An arginine in a loop of tetraacyldisaccharide 4'-kinase offered a positive charge beside a largely hydrophobic surface, and this site was the target for a 93-residue minibinder. All structures and binding outcomes here were predicted by computation, and none came from an assay.

Target sequence: MGAPRFWFTPPDRPDWRARLLAPLGALYAAGTARRLRQPGLSAEVPVICVGNINAGGTGKTPTVMALLQRLDARGIAAHVVSRGYGGRLAQGKPGSAEGHPVRVDPKTHSPDDVGDEPLLLAAFAPVWVARDRAAGVRAAQAAGAQAVILDDGFQNPSVAKDLSIVVVDAARGFGNGRPLPAGPLREPVAKGLARAGLLLSIGPESAQKGFHATWGGAIPATLPHVTGALRPLPTGMPWAGLRALAFAGIGHPEKFFLTLRDLGVEVARAQALEDHQPLTAALMARLELDAKTLRAQLVTTEKDAVRLPPSFRQKVLTLPVRLEIDDWAALDAALDRILPTADR

Starting binder: MSLRELLSEIPPDEEDVEMLAQVLSWFVEEADEFGGKSRKEILRLVIGILALVLGKKKLLSKIEDATEDVDVDDMTKEELLKAAVRQFKKLKR

Folding the sequences together gives this model.
Amino acid sequence: MGAPRFWFTPPDRPDWRARLLAPLGALYAAGTARRLRQPGLSAEVPVICVGNINAGGTGKTPTVMALLQRLDARGIAAHVVSRGYGGRLAQGKPGSAEGHPVRVDPKTHSPDDVGDEPLLLAAFAPVWVARDRAAGVRAAQAAGAQAVILDDGFQNPSVAKDLSIVVVDAARGFGNGRPLPAGPLREPVAKGLARAGLLLSIGPESAQKGFHATWGGAIPATLPHVTGALRPLPTGMPWAGLRALAFAGIGHPEKFFLTLRDLGVEVARAQALEDHQPLTAALMARLELDAKTLRAQLVTTEKDAVRLPPSFRQKVLTLPVRLEIDDWAALDAALDRILPTADR
Amino acid sequence: MSLRELLSEIPPDEEDVEMLAQVLSWFVEEADEFGGKSRKEILRLVIGILALVLGKKKLLSKIEDATEDVDVDDMTKEELLKAAVRQFKKLKR
């Protein structure tokens, strides 16, 4: 289900619906502020949170991948702790024993077991799914983690964070600047940025300029603001001239289709799926038939590819995309302050 | 019966139905995951959203009493939304 359009009007010109819902937004924000006063686990290793102020935020998984690569280059064994949204093994009510941590096993676990994003990340580092984040952090420590990355959880106080990276899509920014249900935010921008150690905005330069124009004045002078963009990973694949039936069930599938066209792919059909839509055998058989009719190769994202039925994995080509951070200096400095040096 | 079908039984603007379905679905998802709200609190807030958007502010004071006996403990997020819409319709009468 897409987000309502009135959540993304300019913050100084709110839709009448946002104005009407403002009292409920204030209640939501007060509840979040109260929850965040709760104490959390002080881990024995550095904890880096990658999170959002926006509901349904984007850019977390690519940011976690970039951090894992950077930490690996420093010789630091990082583990990821994730909620495991959509997976059955990490389900449970808040505070229940069903929040027991599960280490993701790429050989035996499916997306139904642990969720799409944790399974994708497990190719790059040890990943734990746990509704109780503190239990997940304890399990990662016991298994030898030298640092823990929390995938989301910026509004979850159960674990104290040594560095919180707030990720935002530069094109959408913080929307109309209002908390749910009046807008798309889990909390007020000022409250969230006051707890952040770094703000990362992701998008092309034109979106970054628009983000700065709208939100630049809201960023504390003491908060480093880092920019980056998602770009195709150069793998040597001969994309130019490839005839494709492209499909994607990510938050912004049109960006994926445009990226393919920019690589020289002939997109014979662009099939936008709903976010997290199941890739059933029936759907894949229909897409395969359509691709055959169009004399086209099936192409999708790495994220959607995690959900492919086994019989279709070799029939579908994936486009790998990675976050390229424009200037690492501020993020490296933040990492230096919280991490041991491997080479001193 | 789907959430959209239930909402369409309340006064008839199709743009309002789709917008309400979007707001309510996102709100319940986020409130359950990140908001620290009980399922009863989420039920009451959804009815409050409906009351405000549909111009029925007088119902706000009645929500707590009207929902006291509703058993939400085993409901899925979708069932919770549908229950909220049904309770709102009952209050509107």
């Amino acid at each position: 289900m897409g987000a309502p359009r009135f959540w993304f009007t300019p913050p100084d010109r709110p839709d009448w619906r946002a104005r009407l819902l403002a009292p409920l937004g204030a209640l939501y924000a007060a509840g979040t502020a109260r929850r965040l006063r709760q104490p959390g686990l002080s881990a024995e290793v550095p904890v880096i949170c990658v999170g959002n102020i926006n509901a349904g935020g984007t850019g977390k998984t690519p940011t976690v991948m970039a951090l894992l690569q950077r930490l690996d280059a420093r010789g630091i064994a990082a583990h990821v702790v994730s909620r495991g949204y959509g997976g059955r093994l990490a389900q449970g009510k808040p505070g229940s024993a069903e929040g027991h941590p599960v280490r993701v096993d790429p050989k035996t676990h499916s997306p139904d077991d642990v969720g799409d994003e944790p399974l994708l990340l497990a190719a790059f580092a040890p990943v734990w799914v746990a509704r109780d984040r503190a239990a997940g952090v304890r399990a990662a420590q016991a298994a030898g983690a030298q640092a823990v990355i929390l995938d989301d959880g910026f509004q979850n106080p159960s674990v104290a964070k040594d560095l919180s990276i707030v990720v935002v899509d530069a094109a959408r920014g913080f929307g109309n600047g209002r908390p749910l249900p009046a807008g798309p935010l889990r909390e007020p921008v000022a409250k969230g940025l006051a707890r952040a150690g770094l703000l990362l905005s992701i998008g092309p330069e034109s979106a970054q300029k628009g983000f700065h124009a709208t939100w630049g004045g809201a960023i504390p002078a003491t908060l480093p603001h880092v920019t980056g963009a998602l770009r195709p990973l150069p793998t040597g694949m001969p994309w130019a001239g490839l005839r494709a039936l492209a499909f994607a069930g990510i938050g912004h599938p049109e960006k994926f289709f445009l990226t393919l066209r920019d690589l020289g792919v002939e997109v014979a059909r662009a099939q936008a799926l709903e976010d997290h839509q199941p890739l059933t055998a029936a759907l894949m058989a229909r897409l395969e038939l359509d691709a055959k009719t169009l004399r086209a190769q099936l192409v999708t994202t790495e994220k959607d590819a995690v959900r492919l039925p086994p019989s279709f994995r070799q029939k579908v080509l994936t486009l790998p995309v990675r976050l390229e951070i424009d200037d690492w200096a501020a993020l490296d400095a933040a990492l230096d302050r919280i991490l041991p040096t491997a080479d001193r | 019966m789907s959430l959209r079908e239930l909402l369409s039984e309340i006064p008839p603007d199709e743009e309002d139905v789709e917008m309400l379905a979007q707001v309510l679905s996102w709100f319940v998802e986020e409130a359950d995951e990140f908001g620290g709200k009980s399922r009863k609190e989420i039920l009451r807030l959804v009815i409050g959203i409906l009351a405000l958007v549909l111009g029925k502010k007088k119902l706000l004071s009645k929500i707590e009493d009207a929902t006291e006996d509703v058993d939400v403990d085993d409901m899925t997020k979708e069932e919770l939304l549908k229950a909220a819409v049904r309770q709102f319709k009952k209050l509107k009468r």

The binder's second helix ran from the target's N-terminus to that arginine, R186, while its third helix lay against target leucines. Each variant mutated the current lead, initially the starting binder.

The first mutation, E30S, shortened a second-helix glutamate that paired with target R186, hydrogen-bonded to the G56 backbone and rested against A55 and L180. In the prediction, the binder appeared to hold the target far less tightly. Serine kept only a backbone hydrogen bond to target Y28, and a new salt bridge from binder D32 to target R131 apparently could not offset the losses in this design.

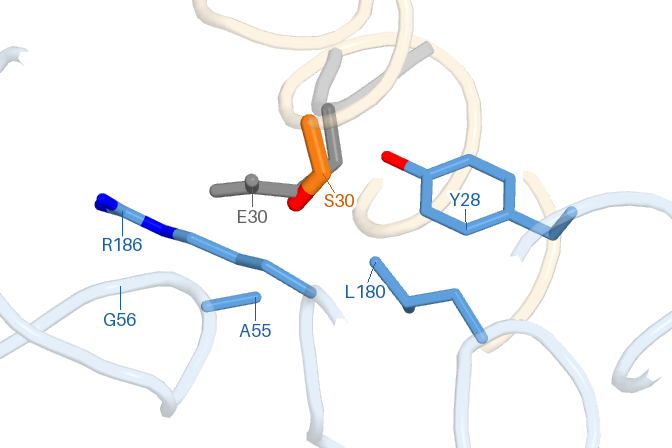
E30S near target Y28, G56 and R186, with the old side chain gray, the new one orange and target residues blue. These views use one predicted model apiece and draw its polar contacts as dashes; a bond that most other predictions lack is treated as absent in the text.

A21W enlarged a second-helix alanine that touched target M1. The binder was expected to bind much as before. Tryptophan still reached only M1, and neighboring contacts were both gained and lost, suggesting little net benefit from the bulk.

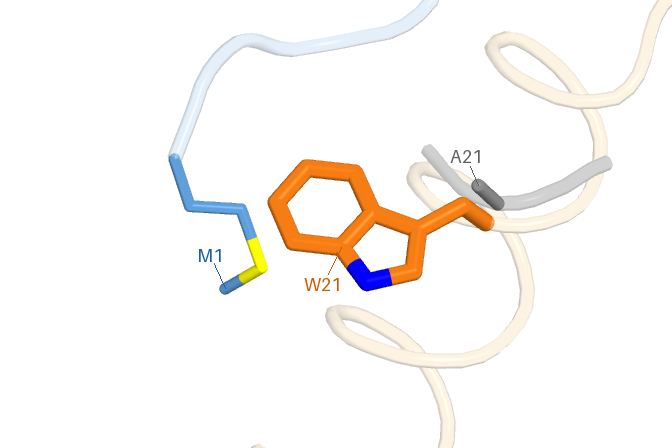
A21W beside target M1.

G35R replaced a loop glycine that grazed target Y28 and R35. Predicted affinity fell sharply. The arginine only brushed target R35, and binder A21 lost target M1. Charge repulsion or lost backbone freedom might have contributed, but the contacts gave no clear explanation.

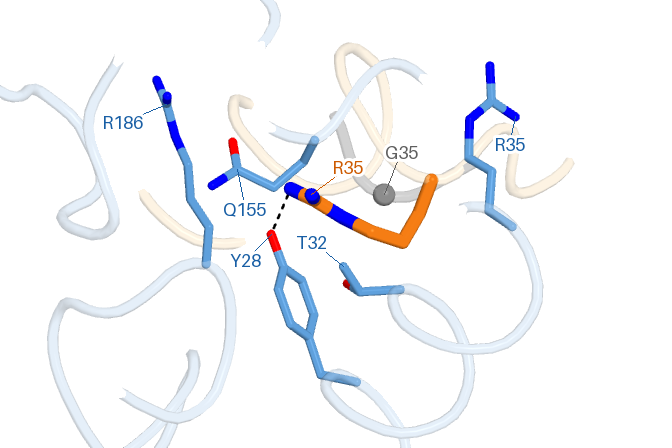
G35R near target Y28, T32 and R35.

K37F exchanged a loop lysine that scarcely reached target L27 and G31. The swap left a stronger predicted binder, which became the current lead. Phenylalanine settled against target Y28 and G31, while the binder's G36 backbone and E41 both engaged target R34. An aromatic ring probably covered this helix face better than a flexible, charged chain.

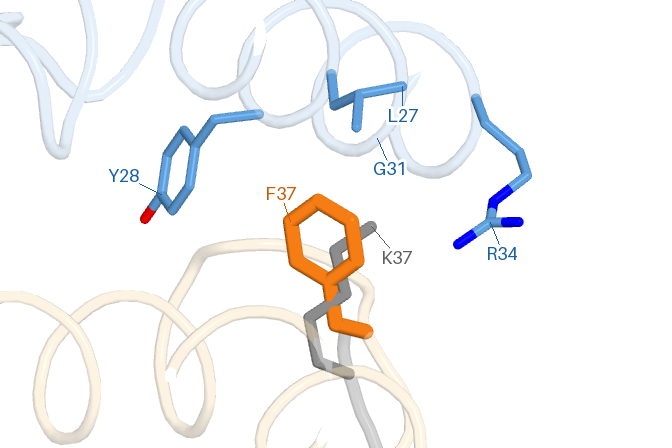
K37F among target L27, Y28, G31 and R34.

F34Y added a hydroxyl to a second-helix residue that lay against target D152 and R186 and bonded through its backbone to R35. This did essentially nothing to modelled binding, and the lead stood. Tyrosine gained a hydrogen bond to target D152, which may only have repaid the cost of displacing water.

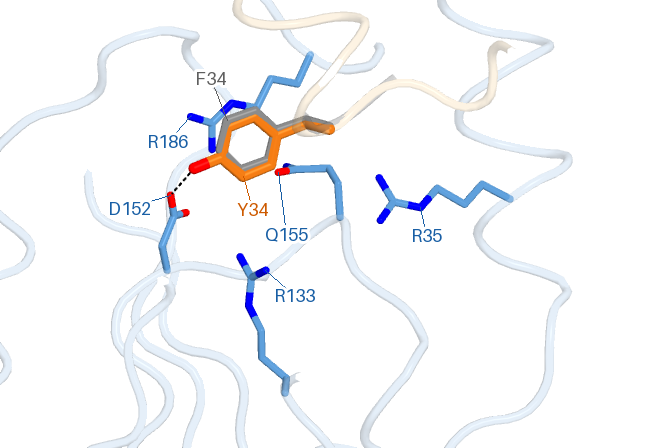
F34Y near target R35, D152 and R186.

S25W, W26L, F27V and G35L came together. Binder W26 had nestled among target G2, A3, W7, A55 and G56, and binder F27 against target Y28, L180 and P181; the other two positions made only glancing contact. Once these were introduced, computed binding weakened greatly. No reliable placement of the binder emerged. Shrinking two aromatic residues was a plausible cause, although neither was tested alone.

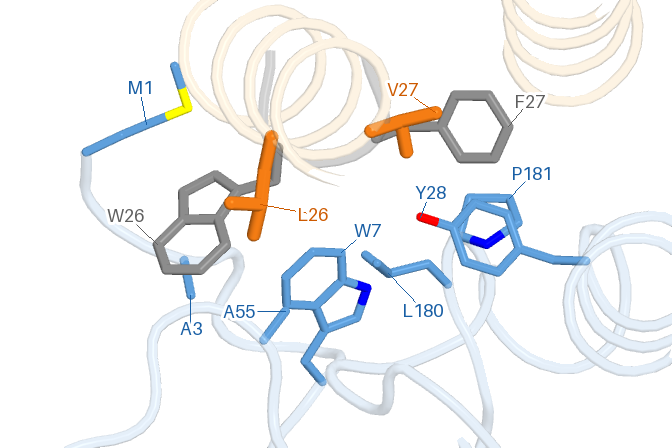
W26L and F27V with target W7, Y28, L180 and P181.

E33P altered a second-helix glutamate that formed a salt bridge with target R83 and a backbone hydrogen bond to R35. The modelled binder appeared to bind much less tightly. Proline lost both interactions, merely skimmed target R131 and may also have strained the helix.

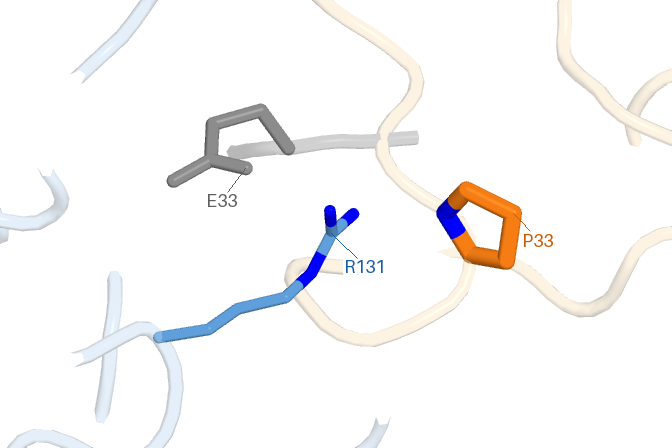
E33P near target R131, with the old binder laid onto the new pose.

V23A, E30D, E33K and F34Y changed a valine touching target P4 and F6, the glutamates paired with target R186 and R83, and the ring beside target D152. The variant was expected to bind far less avidly. Both salt bridges vanished, and binder K33 sat near target R186. Poorer charge matching likely contributed, though the mutations could not be separated.

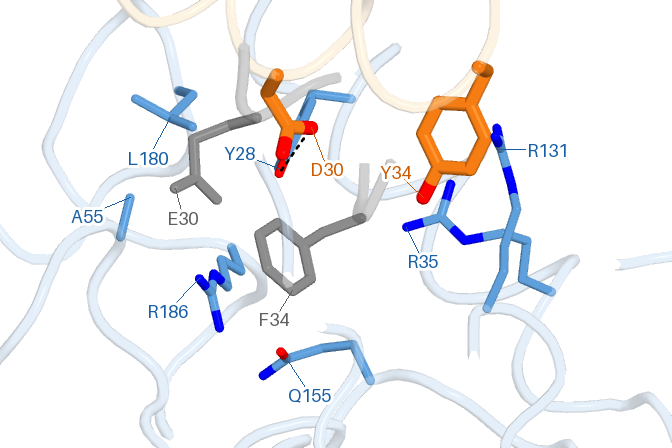
E30D and F34Y near target Y28, R35, L180 and R186.

The next variant combined Q22N, S25M, E30Y and A31W. Binder Q22 had lain along target M1, G2 and P4, and E30 had paired with target R186, while S25 and A31 grazed target M1 and Y28, respectively. Predicted affinity decreased. Both new rings met target Y28, but the binder shifted and E33 lost its salt bridge to target R83, perhaps to accommodate the bulk.

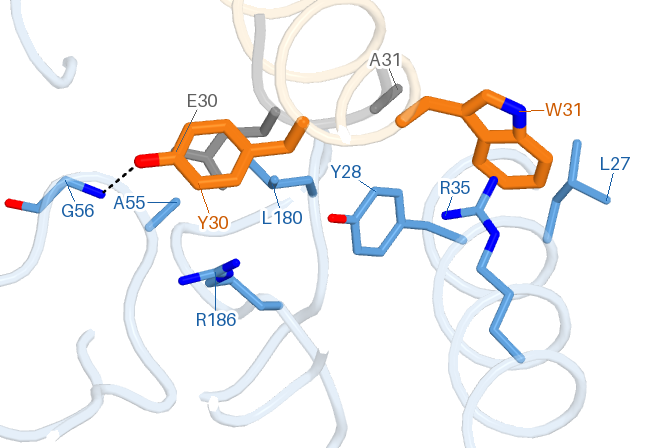
E30Y and A31W near target Y28, A55, L180 and R186.

E30L put a hydrophobic side chain in place of the glutamate that reached target G56 and R186. The exchange left a much weaker predicted binder, with no dependable bound arrangement. Leucine presumably suited these polar partners poorly, since its side chain could not hydrogen-bond.

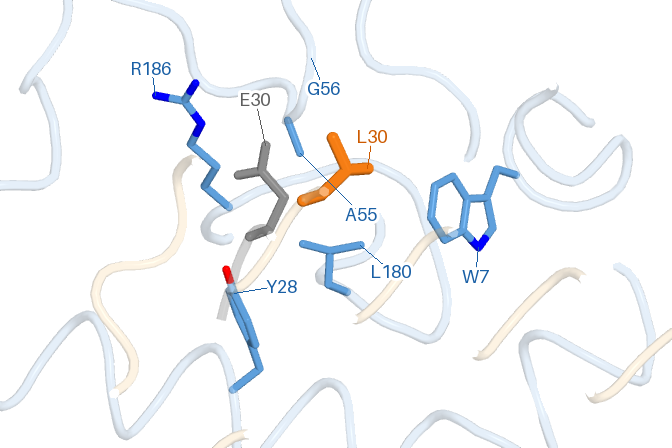
E30L with target A55, G56, L180 and R186.

E30N replaced the same partner of target R186 with a neutral amide. This reduced modelled binding relative to the current lead. Asparagine kept contact with target A55 and L180 and hydrogen-bonded to R186, which seemed only a partial substitute for the salt bridge and the bond to G56.

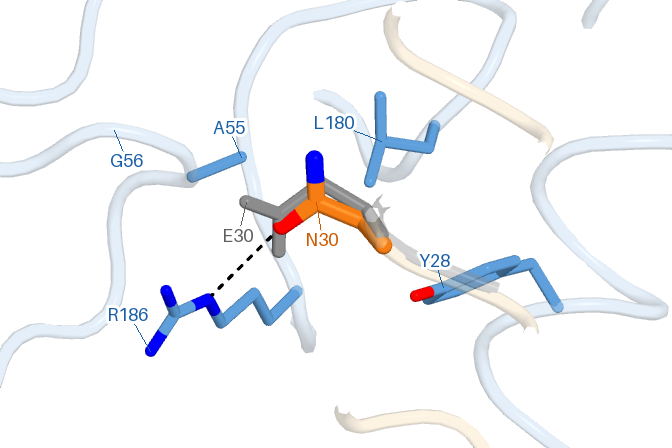
E30N near target A55, G56, L180 and R186.

A21V, F27L, E29D and E33V changed second-helix residues that touched, in order, target M1, the Y28/L180/P181 patch, Y85 and R83. With these introduced, binding was predicted to weaken. Binder V21 and D29 kept their partners, but the leucine reached only target Y28 and binder V33 made no salt bridge. Either loss could have mattered.

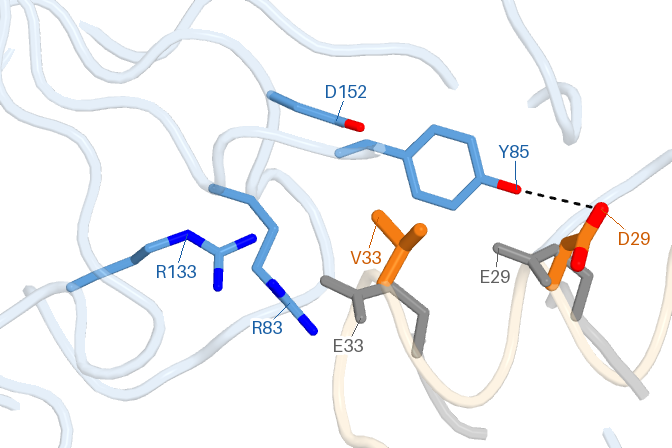
E33V and E29D near target R83 and Y85.

M19N, D32Y, G36V and V53Y spanned both helices and their connecting loop. Binder M19 had touched target F6 and R17, D32 had no steady partner, the G36 backbone bonded to target R34, and V53 met target L21. The binder appeared to bind more tightly in the model and became the current lead. Binder V36 added packing against target Y28 and G31, while binder Y53 and D16 made polar contacts with target R17. The asparagine kept methionine's partners, and binder Y32 only brushed target R131. The added contacts plausibly helped, but no single mutation could be credited.

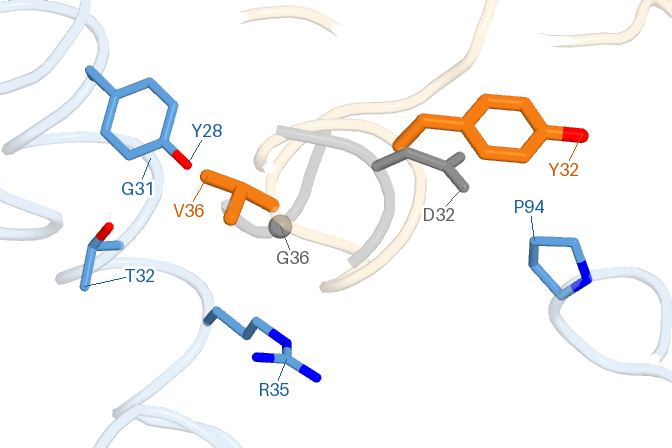
G36V and D32Y near target Y28, G31 and R35.

A21E placed a charge where alanine touched target M1. The binder was expected to bind about as avidly, and the lead was retained. Glutamate hardly reached M1, which, together with A21W, suggested a tolerant edge position.

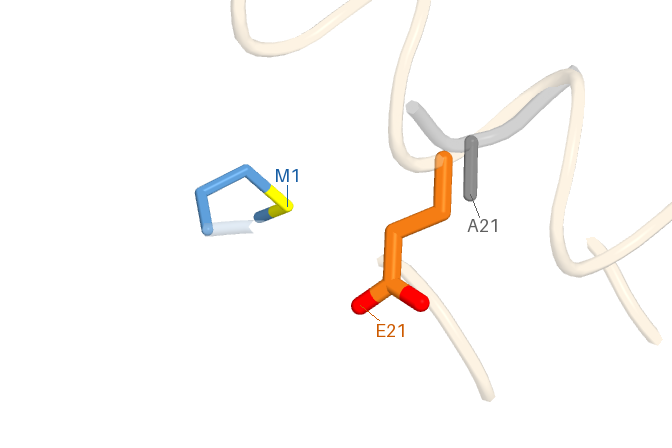
A21E beside target M1.

E33D, G35W, I49L and L52M followed. Binder E33 now paired with target R83 and R131, G35 grazed target R35, and third-helix I49 and L52 both met target L24. Computed affinity dropped. Although tryptophan added contacts with target R35, P94 and R131, the shorter aspartate kept a salt bridge only to R83. That loss, or the replacement of glycine, may have outweighed the extra packing.

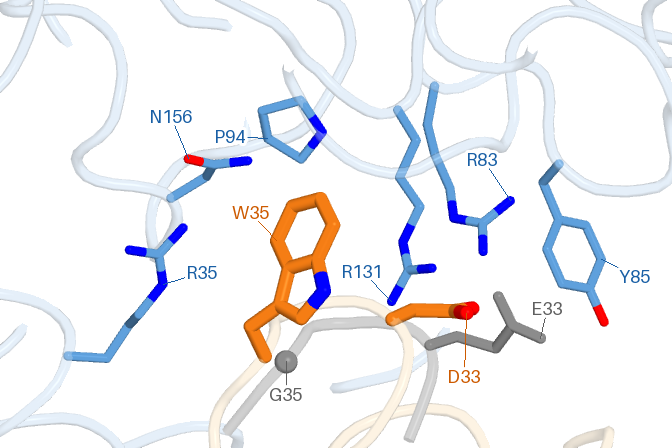
E33D and G35W near target R35, R83, P94 and R131.

E18L, Q22M, E30T and E41M replaced a glutamate with no steady partner, the glutamine along the target's N-terminus, and the glutamates paired with target R186 and R34. The swaps left an about equally good predicted binder and were not carried forward. Both salt bridges disappeared; threonine touched target L180, binder M22 lay on target G2, A3 and P4, and binder V23 gained target W7. Such packing may have compensated, but the contacts did not settle why E30 was dispensable here.

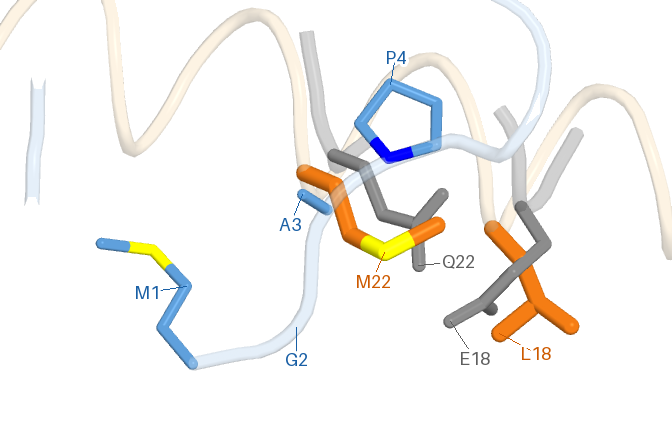
Q22M and E18L with target M1, G2, A3 and P4.

D16N, F27P, E33G and K57R changed the aspartate paired with target R17, the ring against target Y28, L180 and P181, the glutamate bridging target R83 and R131, and a fourth-helix lysine without steady contact. The variant greatly reduced predicted binding. Those salt bridges were lost, and proline did not reach target Y28. Proline and glycine might also have destabilized the second helix.

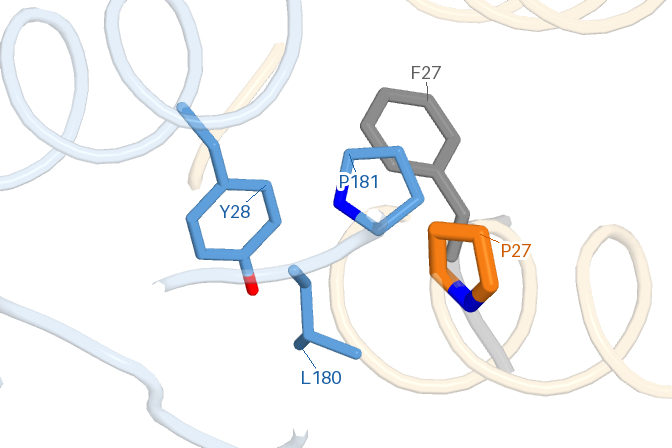
F27P near target Y28, L180 and P181.

The best design overall carried K37F together with M19N, D32Y, G36V and V53Y. It was predicted to bind far better than the starting binder, with a confidently modelled interface.

Final binder: MSLRELLSEIPPDEEDVENLAQVLSWFVEEAYEFGVFSRKEILRLVIGILALYLGKKKLLSKIEDATEDVDVDDMTKEELLKAAVRQFKKLKR

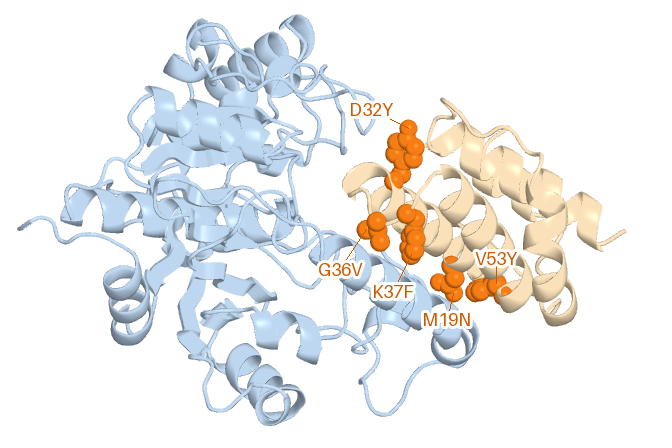
The final complex, with the target pale blue, the binder pale orange and side chains that differ from the start as orange spheres.

The predictions favored a second helix with aromatic W26 and F27, the first against the target's N-terminal segment, A55 and G56, and the second against target Y28, L180 and P181, although both were changed only in combinations. They favored glutamate at binder position 33, facing target R83 and R131, and at position 30, facing target R186. Every lone replacement of E30 lowered predicted binding, though threonine was tolerated in one combination.

The modelled gains came with hydrophobic loop residues against target Y28 and G31: binder F37 alone, and V36 in a group that also brought binder Y53 to target R17. Binder position 21 accepted bulk or charge, and position 34 accepted tyrosine. The predictions argued against replacing binder G35, placing proline in the second helix, or bringing positive charge toward the target's arginines.